# Substitutions in a minibinder against the toxin RelE

The target was the addiction module toxin RelE from Bacteroidota.

Target sequence: MRKYSLNLSTHIPTSTKIDVFELCIDNESIFEGFYDEIISEGNKSVISDLVKAIKIVEDTANLQRRPSTKFRQLNVTKIKEKVYEAKCGIIRIYLFHEENLGRVIITGGKKDNQTKDIKSITKTITDYTNGKK

Starting binder sequence: MSPREERILILKAVYKVALKRLAGIPGSPRLQDEADRLARKQVEVMAETGDPEEIKRRMRGEVRRAMERLGKEIDPALLERKLAHAVEFGRQ

Computed backbone of the complex, before any changes:
Amino acid sequence: MRKYSLNLSTHIPTSTKIDVFELCIDNESIFEGFYDEIISEGNKSVISDLVKAIKIVEDTANLQRRPSTKFRQLNVTKIKEKVYEAKCGIIRIYLFHEENLGRVIITGGKKDNQTKDIKSITKTITDYTNGKK
Amino acid sequence: MSPREERILILKAVYKVALKRLAGIPGSPRLQDEADRLARKQVEVMAETGDPEEIKRRMRGEVRRAMERLGKEIDPALLERKLAHAVEFGRQ
């Protein structure tokens, strides 16, 4: 059985107006695994997309508005949590709002996997929420 | 964002992964601060010299000092591989 937990993001300053966490399975951040993989692939254009997408998460955590082409709420009907997407080029970062805590980065993904990724993160949020009850 | 700011963010990402592997530890705010310092220093060094070997020499010293602040010993062979990687990304 998977053990979910949250750690403060090491990619977002702790000084943001909204705290940003990362979802962990067995004490390992899902997003950190994605991050390390992208850096290891060594494609500078994709790495640039990644760091820009992270900056969008930071900016919105500081209550700065961004166009829906950069940051938007996803229409996810099976859960009550508000789910968001930060987007730059090929990179997507998926996060949800945890009431009374802040934002939780679930994982990253590439453009071509988005439909599958949204389905997977919806299940992950459900499992996380059920597990903490 | 400016081209200089973008170069810093990219190099910070590269150094964060490099430090995690060199130090054998997960990410942390302290590791993030060290990566930011290394990224900013490399941009400064690259403004002063275009010689990749000189950039590596100066950044080798900076990484050694960062690892000392982290309280970790350095594998010399791994350090050279990570420096080569970081200098390659900085060339653009």

Every structure and binding outcome described here was predicted by computation rather than measured.

## 1. Serine 28 to glutamate

Binder Ser28, in a loop, only grazed target Thr10. With glutamate there, the prediction was essentially unchanged, and the starting design remained the running best. Glu28 made no lasting target contact, suggesting a peripheral position.

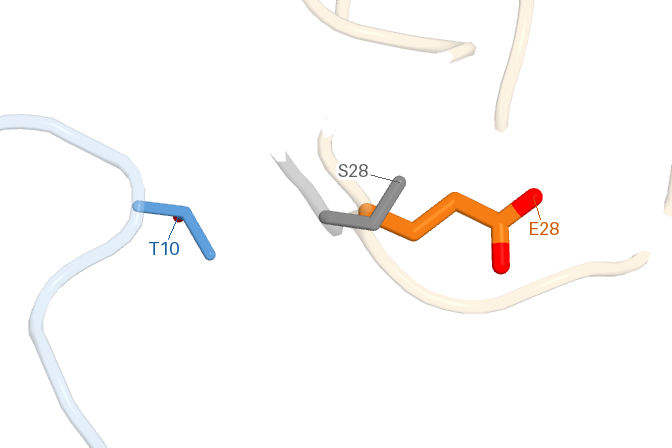
Binder serine 28 (gray) to glutamate (orange), with target Thr10 (blue). Each close-up shows one of several predicted models, with close polar atoms joined by dashes; some don't hold up in repeat predictions, and the text doesn't count them.

## 2. Leucine 9 to phenylalanine

Leu9, in binder helix 1, rested against target Val51. The phenylalanine mutant came out far behind in the prediction. It could not be placed reliably on the target, perhaps because the rigid ring fitted poorly where leucine had sat.

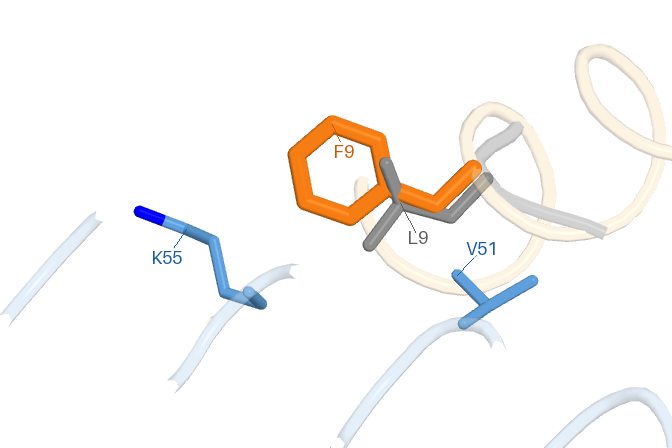
Leucine 9 to phenylalanine, with target Val51 and Lys55.

## 3. Glutamate 6 to histidine

Binder Glu6, in helix 1, hydrogen-bonded to target Ser48 and lay against target Lys52, forming a salt bridge. Histidine was expected to reduce affinity. The binding geometry became uncertain, plausibly because histidine lacks the negative charge that complemented the lysine.

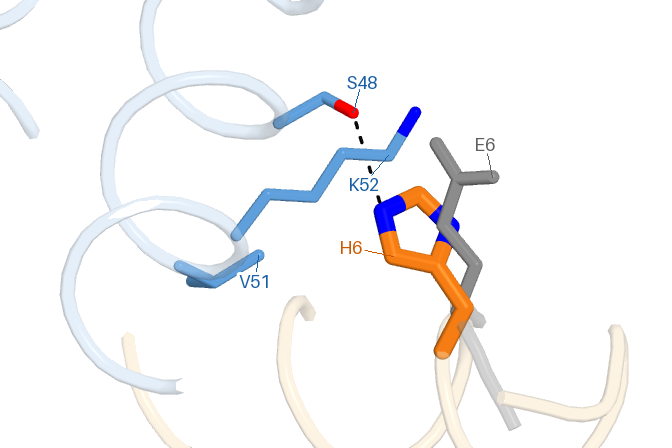
Glutamate 6 to histidine, with target Ser48, Val51 and Lys52.

## 4. Glutamate 6 to glutamine, lysine 20 to histidine and glutamine 32 to threonine

Binder Glu6 engaged target Ser48 and Lys52, while binder Lys20, also in helix 1, formed salt bridges with target Glu32 and Asp36. Gln32, in binder helix 2, hydrogen-bonded to the backbone of target Thr10. The modelled interface deteriorated sharply in this mutant. No dependable arrangement emerged. Removing both charges was a likely cause, although the substitutions were not tested separately.

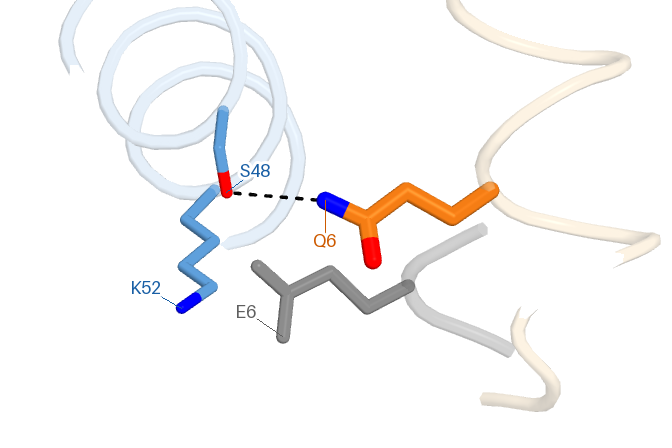
Glutamate 6 to glutamine, with target Ser48 and Lys52.

## 5. Glutamate 6, isoleucine 10 and valine 17 to arginine

Along binder helix 1, Glu6 contacted target Ser48 and Lys52, Ile10 met target Ser48, and Val17 lay against target Tyr35 and Ile39. The three arginines were predicted to weaken binding greatly. The binder's placement was unresolved. Repulsion from target Lys52 and bulky, charged groups at hydrophobic positions could both have contributed.

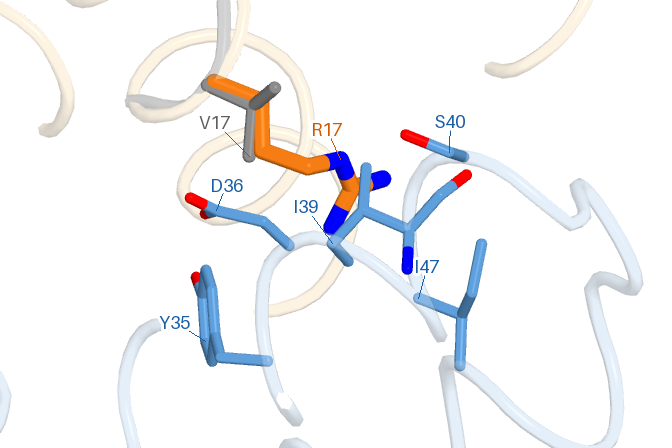
Valine 17 to arginine, overlaid on the earlier design's pose, with target Tyr35, Asp36, Ile39, Ser40 and Ile47.

## 6. Arginine 7 to leucine

Arg7, in binder helix 1, had no persistent contact with the target. The leucine mutant was superior by the score and became the running best. Leu7 made no steady contact either, but binder Ile10 gained packing against target Lys44 and Ile47. The benefit was probably indirect, perhaps through a change in how the helix sat.

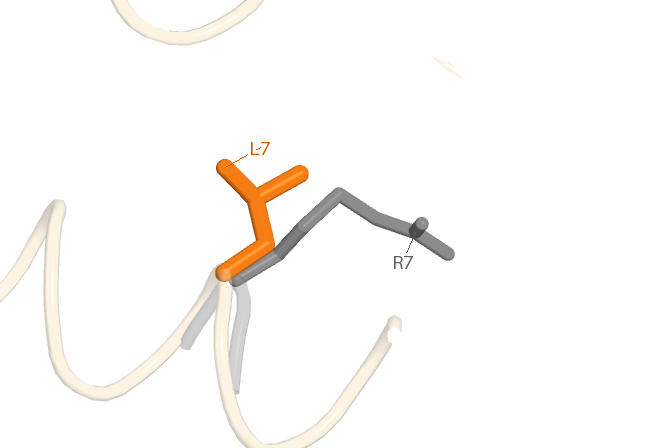
Arginine 7 to leucine, with no target residue near enough to be drawn.

## 7. Arginine 21 to leucine

In the running best, Arg21 of helix 1 formed a salt bridge with target Asp36. Leucine was expected to reduce affinity substantially. The mutant had no well-defined binding mode. A hydrophobic side chain beside an acidic patch may have been unfavorable, though the contacts did not establish the cause.

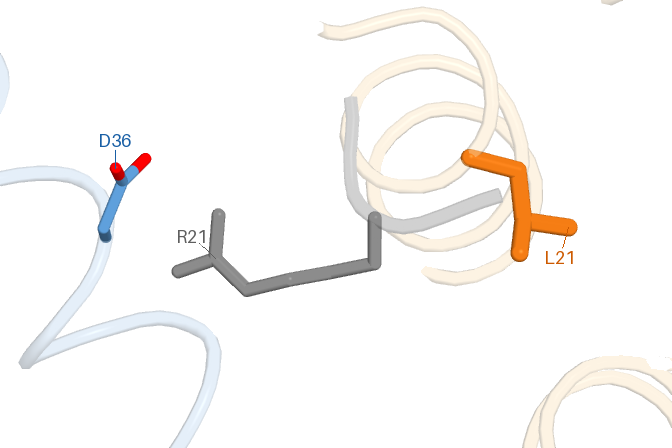
Arginine 21 to leucine, overlaid on the earlier design's pose, with target Asp36.

## 8. Alanine 13 to tyrosine

Binder Ala13, in helix 1, lightly contacted target Tyr35, Ile39 and Val51. With tyrosine, the design was far inferior by the score. The complex could not be modelled with confidence. The large ring probably lacked room where the helix approached this hydrophobic surface.

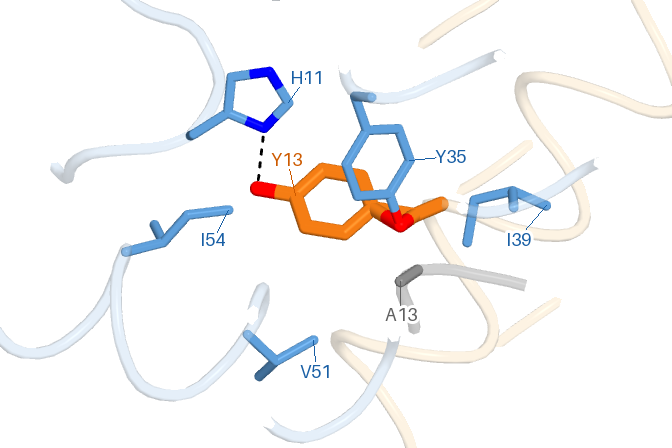
Alanine 13 to tyrosine, with target His11, Tyr35, Ile39, Val51 and Ile54.

## 9. Leucine 9 to methionine, lysine 20 to arginine and histidine 85 to tryptophan

Binder Leu9 touched target Val51, binder Lys20 paired with target Glu32 and Asp36, and His85 in binder helix 4 brushed target Ile39. The mutant came out about level in the prediction and was not retained. Met9 kept the Val51 contact, Arg20 kept both salt bridges and packed against Glu32, and Trp85 met target Gly42. Binder Lys16 lost a hydrogen bond to target Thr10. The similar chemistry at positions 9 and 20 likely preserved their roles.

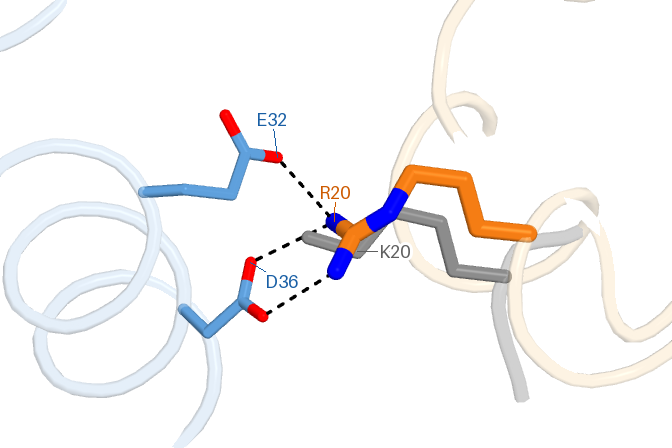
Lysine 20 to arginine, with target Glu32 and Asp36.

## 10. Leucine 9 to valine

This substitution shortened binder Leu9, the partner of target Val51. A large loss of affinity was predicted. No reliable docking was obtained. Valine branches next to the backbone and favors helices less than leucine, so both its shape and its reach may have mattered.

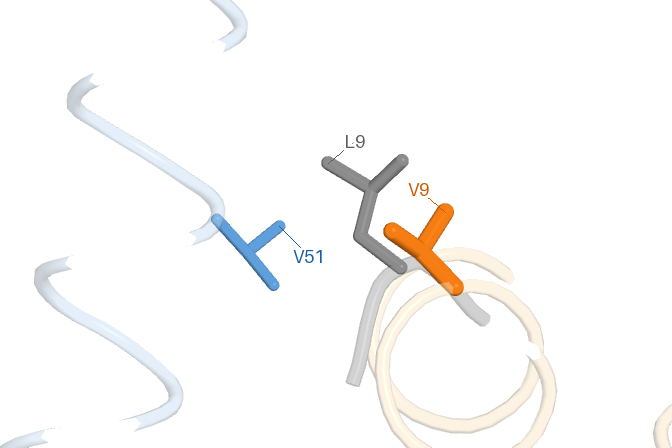
Leucine 9 to valine, with target Val51.

## 11. Lysine 16 to tyrosine

Binder Lys16, in helix 1, hydrogen-bonded to target Thr10 and His11 and leaned on the histidine. With tyrosine, the modelled interface improved greatly, and this mutant, still carrying Leu7, became the running best. Tyr16 hydrogen-bonded to target Thr10 and Glu32 and packed against target His11, Glu32 and Tyr35. Binder Gln32 also gained a hydrogen bond to target His11. A broad ring tipped with a hydroxyl apparently suited this partly aromatic, partly polar site.

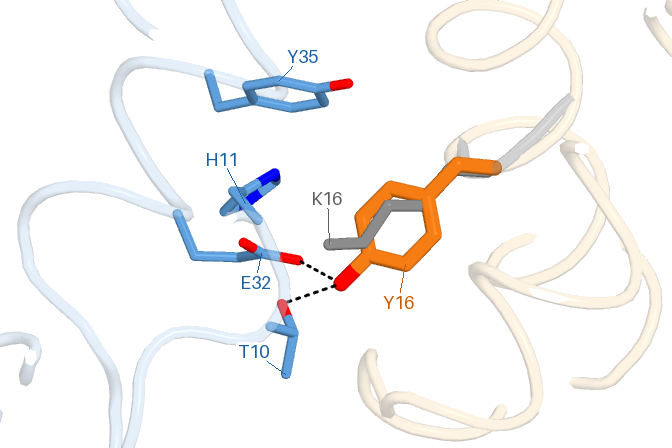
Lysine 16 to tyrosine, with target Thr10, His11, Glu32 and Tyr35.

## 12. Isoleucine 10 to valine

Binder Ile10 lay against target Lys44, Ile47 and Ser48. Valine left predicted binding about the same, and the running best kept isoleucine. Val10 still reached Ile47 and Ser48, suggesting that the lost Lys44 contact contributed little in this design.

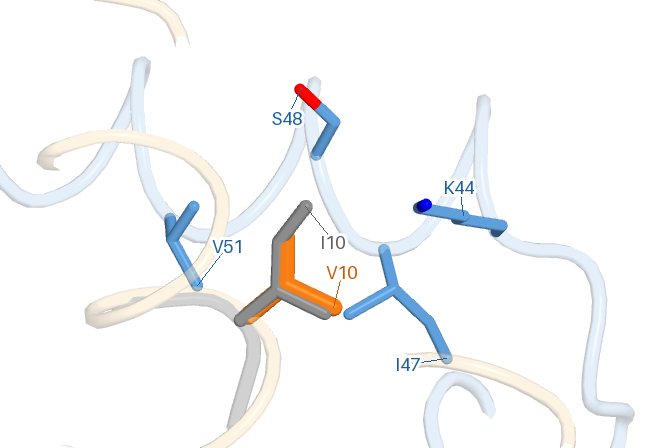
Isoleucine 10 to valine, with target Lys44, Ile47, Ser48 and Val51.

## 13. Phenylalanine 89 to histidine

Phe89, in binder helix 4, covered target Gly42, Lys44 and Ile47, and its backbone hydrogen-bonded to Lys44. The histidine mutant was comparable by the score and was not carried forward. His89 preserved all but the Ile47 contact, so the site appeared to tolerate a more polar ring.

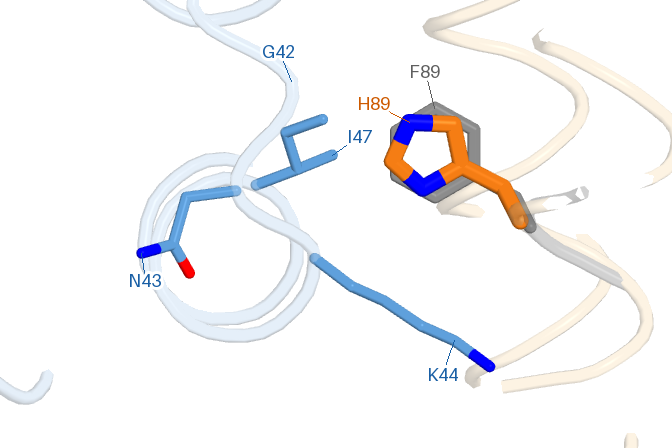
Phenylalanine 89 to histidine, with target Gly42, Asn43, Lys44 and Ile47.

## 14. Methionine 1 to tryptophan, leucine 9 to phenylalanine and lysine 20 to glycine

In the running best, the terminal Met1 had no stable target contact, Leu9 met target Val51, and Lys20 bridged target Glu32 and Asp36. The combination fell far behind in the prediction. Trp1 packed against target Val51, Lys52 and Lys55, and binder Val17 and Arg21 gained contacts with target Asp36 and Ser40, respectively. However, Phe9 scarcely reached Val51, Gly20 lost the salt bridges, and binder Glu6 no longer packed against Lys52. These losses, possibly compounded by glycine loosening the helix, seemed to outweigh the gains.

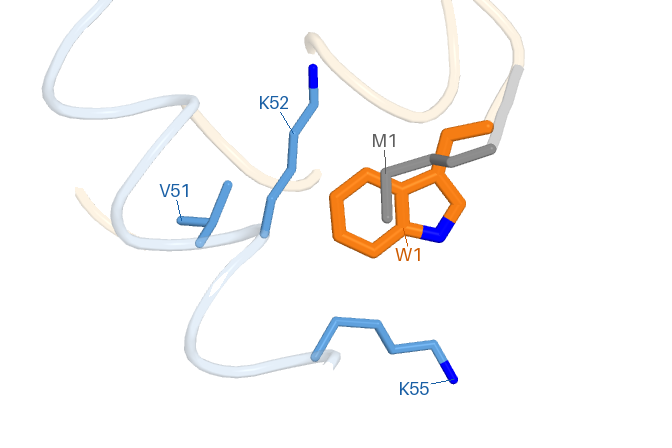
Methionine 1 to tryptophan, with target Val51, Lys52 and Lys55.

## 15. Leucine 9 to isoleucine

Binder Leu9, against target Val51, was exchanged for its isomer. The substitution was predicted to weaken binding markedly. Ile9 still touched Val51, while binder Glu6 lost its packing against target Lys52, which hardly explained so large an effect. As with valine, branching next to the backbone may have fitted poorly.

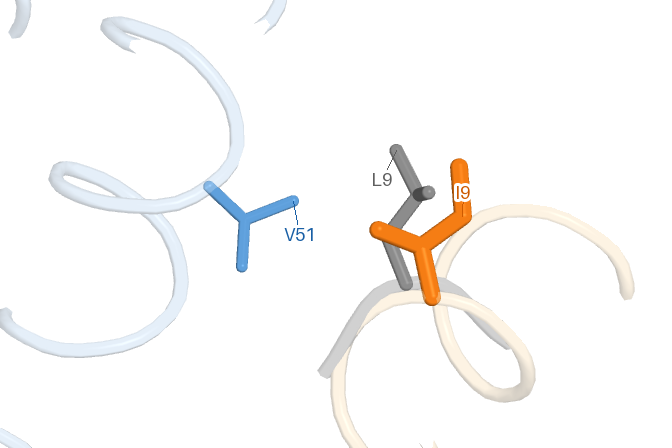
Leucine 9 to isoleucine, with target Val51.

## 16. Tyrosine 16 to serine

Binder Tyr16 contacted target Thr10, His11, Glu32 and Tyr35. The modelled interface deteriorated with serine, and tyrosine was kept. Ser16 only hydrogen-bonded to Tyr35, and binder Gln32 lost its hydrogen bonds to Thr10 and His11. A hydroxyl apparently could not suffice without the ring's reach and surface.

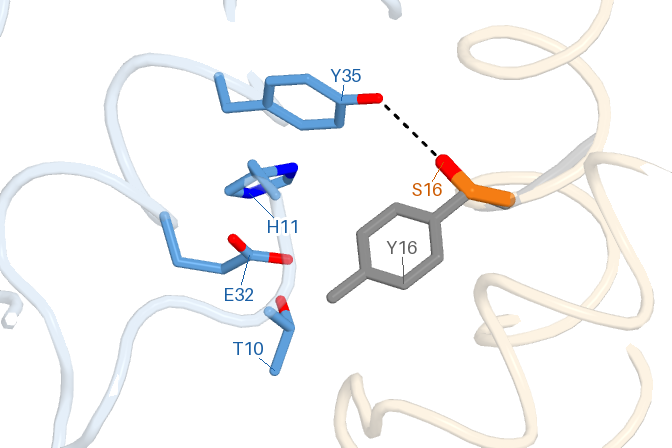
Tyrosine 16 to serine, with target Thr10, His11, Glu32 and Tyr35.

## 17. Arginine 21 to glutamate, proline 29 to histidine and phenylalanine 89 to valine

Binder Arg21 paired with target Asp36, Pro29 in binder helix 2 skimmed target Thr10, and binder Phe89 covered target Gly42, Lys44 and Ile47. The mutant came out ahead in the prediction and became the running best.

Glu21 made no steady target contact, so the salt bridge was dispensable in this combination. His29 hydrogen-bonded to the backbone of target Ser9 and Ile12 and packed against Thr10. Val89 kept phenylalanine's packing partners but lost the backbone hydrogen bond. Binder Val14 gained contact with target Ile39, and binder His85 bonded to that residue's backbone and touched target Ser40, while binder Tyr16 stopped packing against target Glu32. The new backbone bonds may have supplied the benefit, but no substitution could be credited alone.

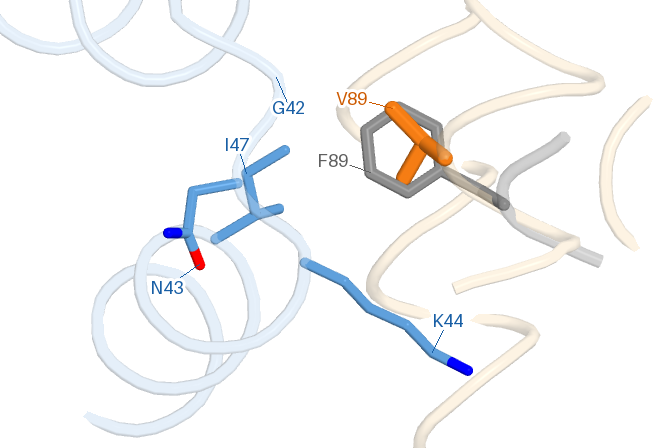
Phenylalanine 89 to valine, with target Gly42, Asn43, Lys44 and Ile47.

## Overall result and target preferences

Mutant 17 was the best design, far superior to the start by the score. It carried Leu7, Tyr16, Glu21, His29 and Val89.

Final binder sequence: MSPREELILILKAVYYVALKELAGIPGSHRLQDEADRLARKQVEVMAETGDPEEIKRRMRGEVRRAMERLGKEIDPALLERKLAHAVEVGRQ

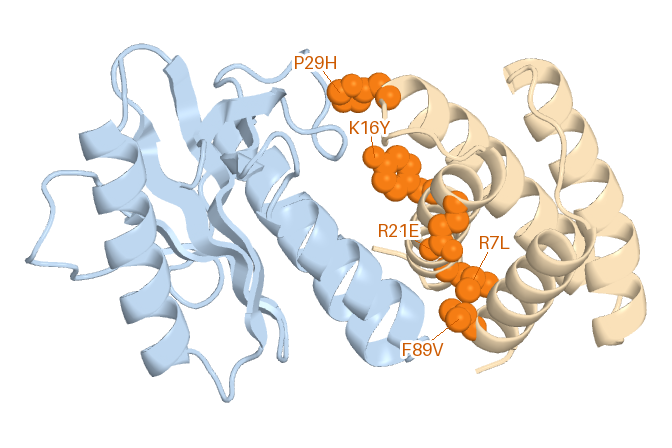
The final complex, with the target in pale blue, the binder in pale orange and side chains that differ from the start as orange spheres.

The predictions favored an interface carried by binder helix 1. Its hydrophobic center, comprising Leu9, isoleucine or valine at 10, a small Ala13, Val14 and Val17, faced target Tyr35, Ile39, Ile47 and Val51. Complementary charges flanked it: glutamate at 6 for target Lys52, and lysine, or probably arginine, at 20 for target Glu32 and Asp36. Tyrosine was preferred at 16 to both lysine and serine, and leucine at 7 helped without steady target contact.

In the best model, polar His29 and Gln32 of the binder hydrogen-bonded to the target loop from Ser9 to Ile12. Binder His85, Val89 and Gln92 engaged the target from Ile39 to Ile47, with position 89 accepting varied side chains.

The predictions disfavored phenylalanine, valine or isoleucine at binder position 9, a bulky ring at 13 and leucine at 21. Every mutant that removed the negative charge at 6 or the positive charge at 20, or placed arginine in the hydrophobic center, also fell behind, although most of these combined several substitutions.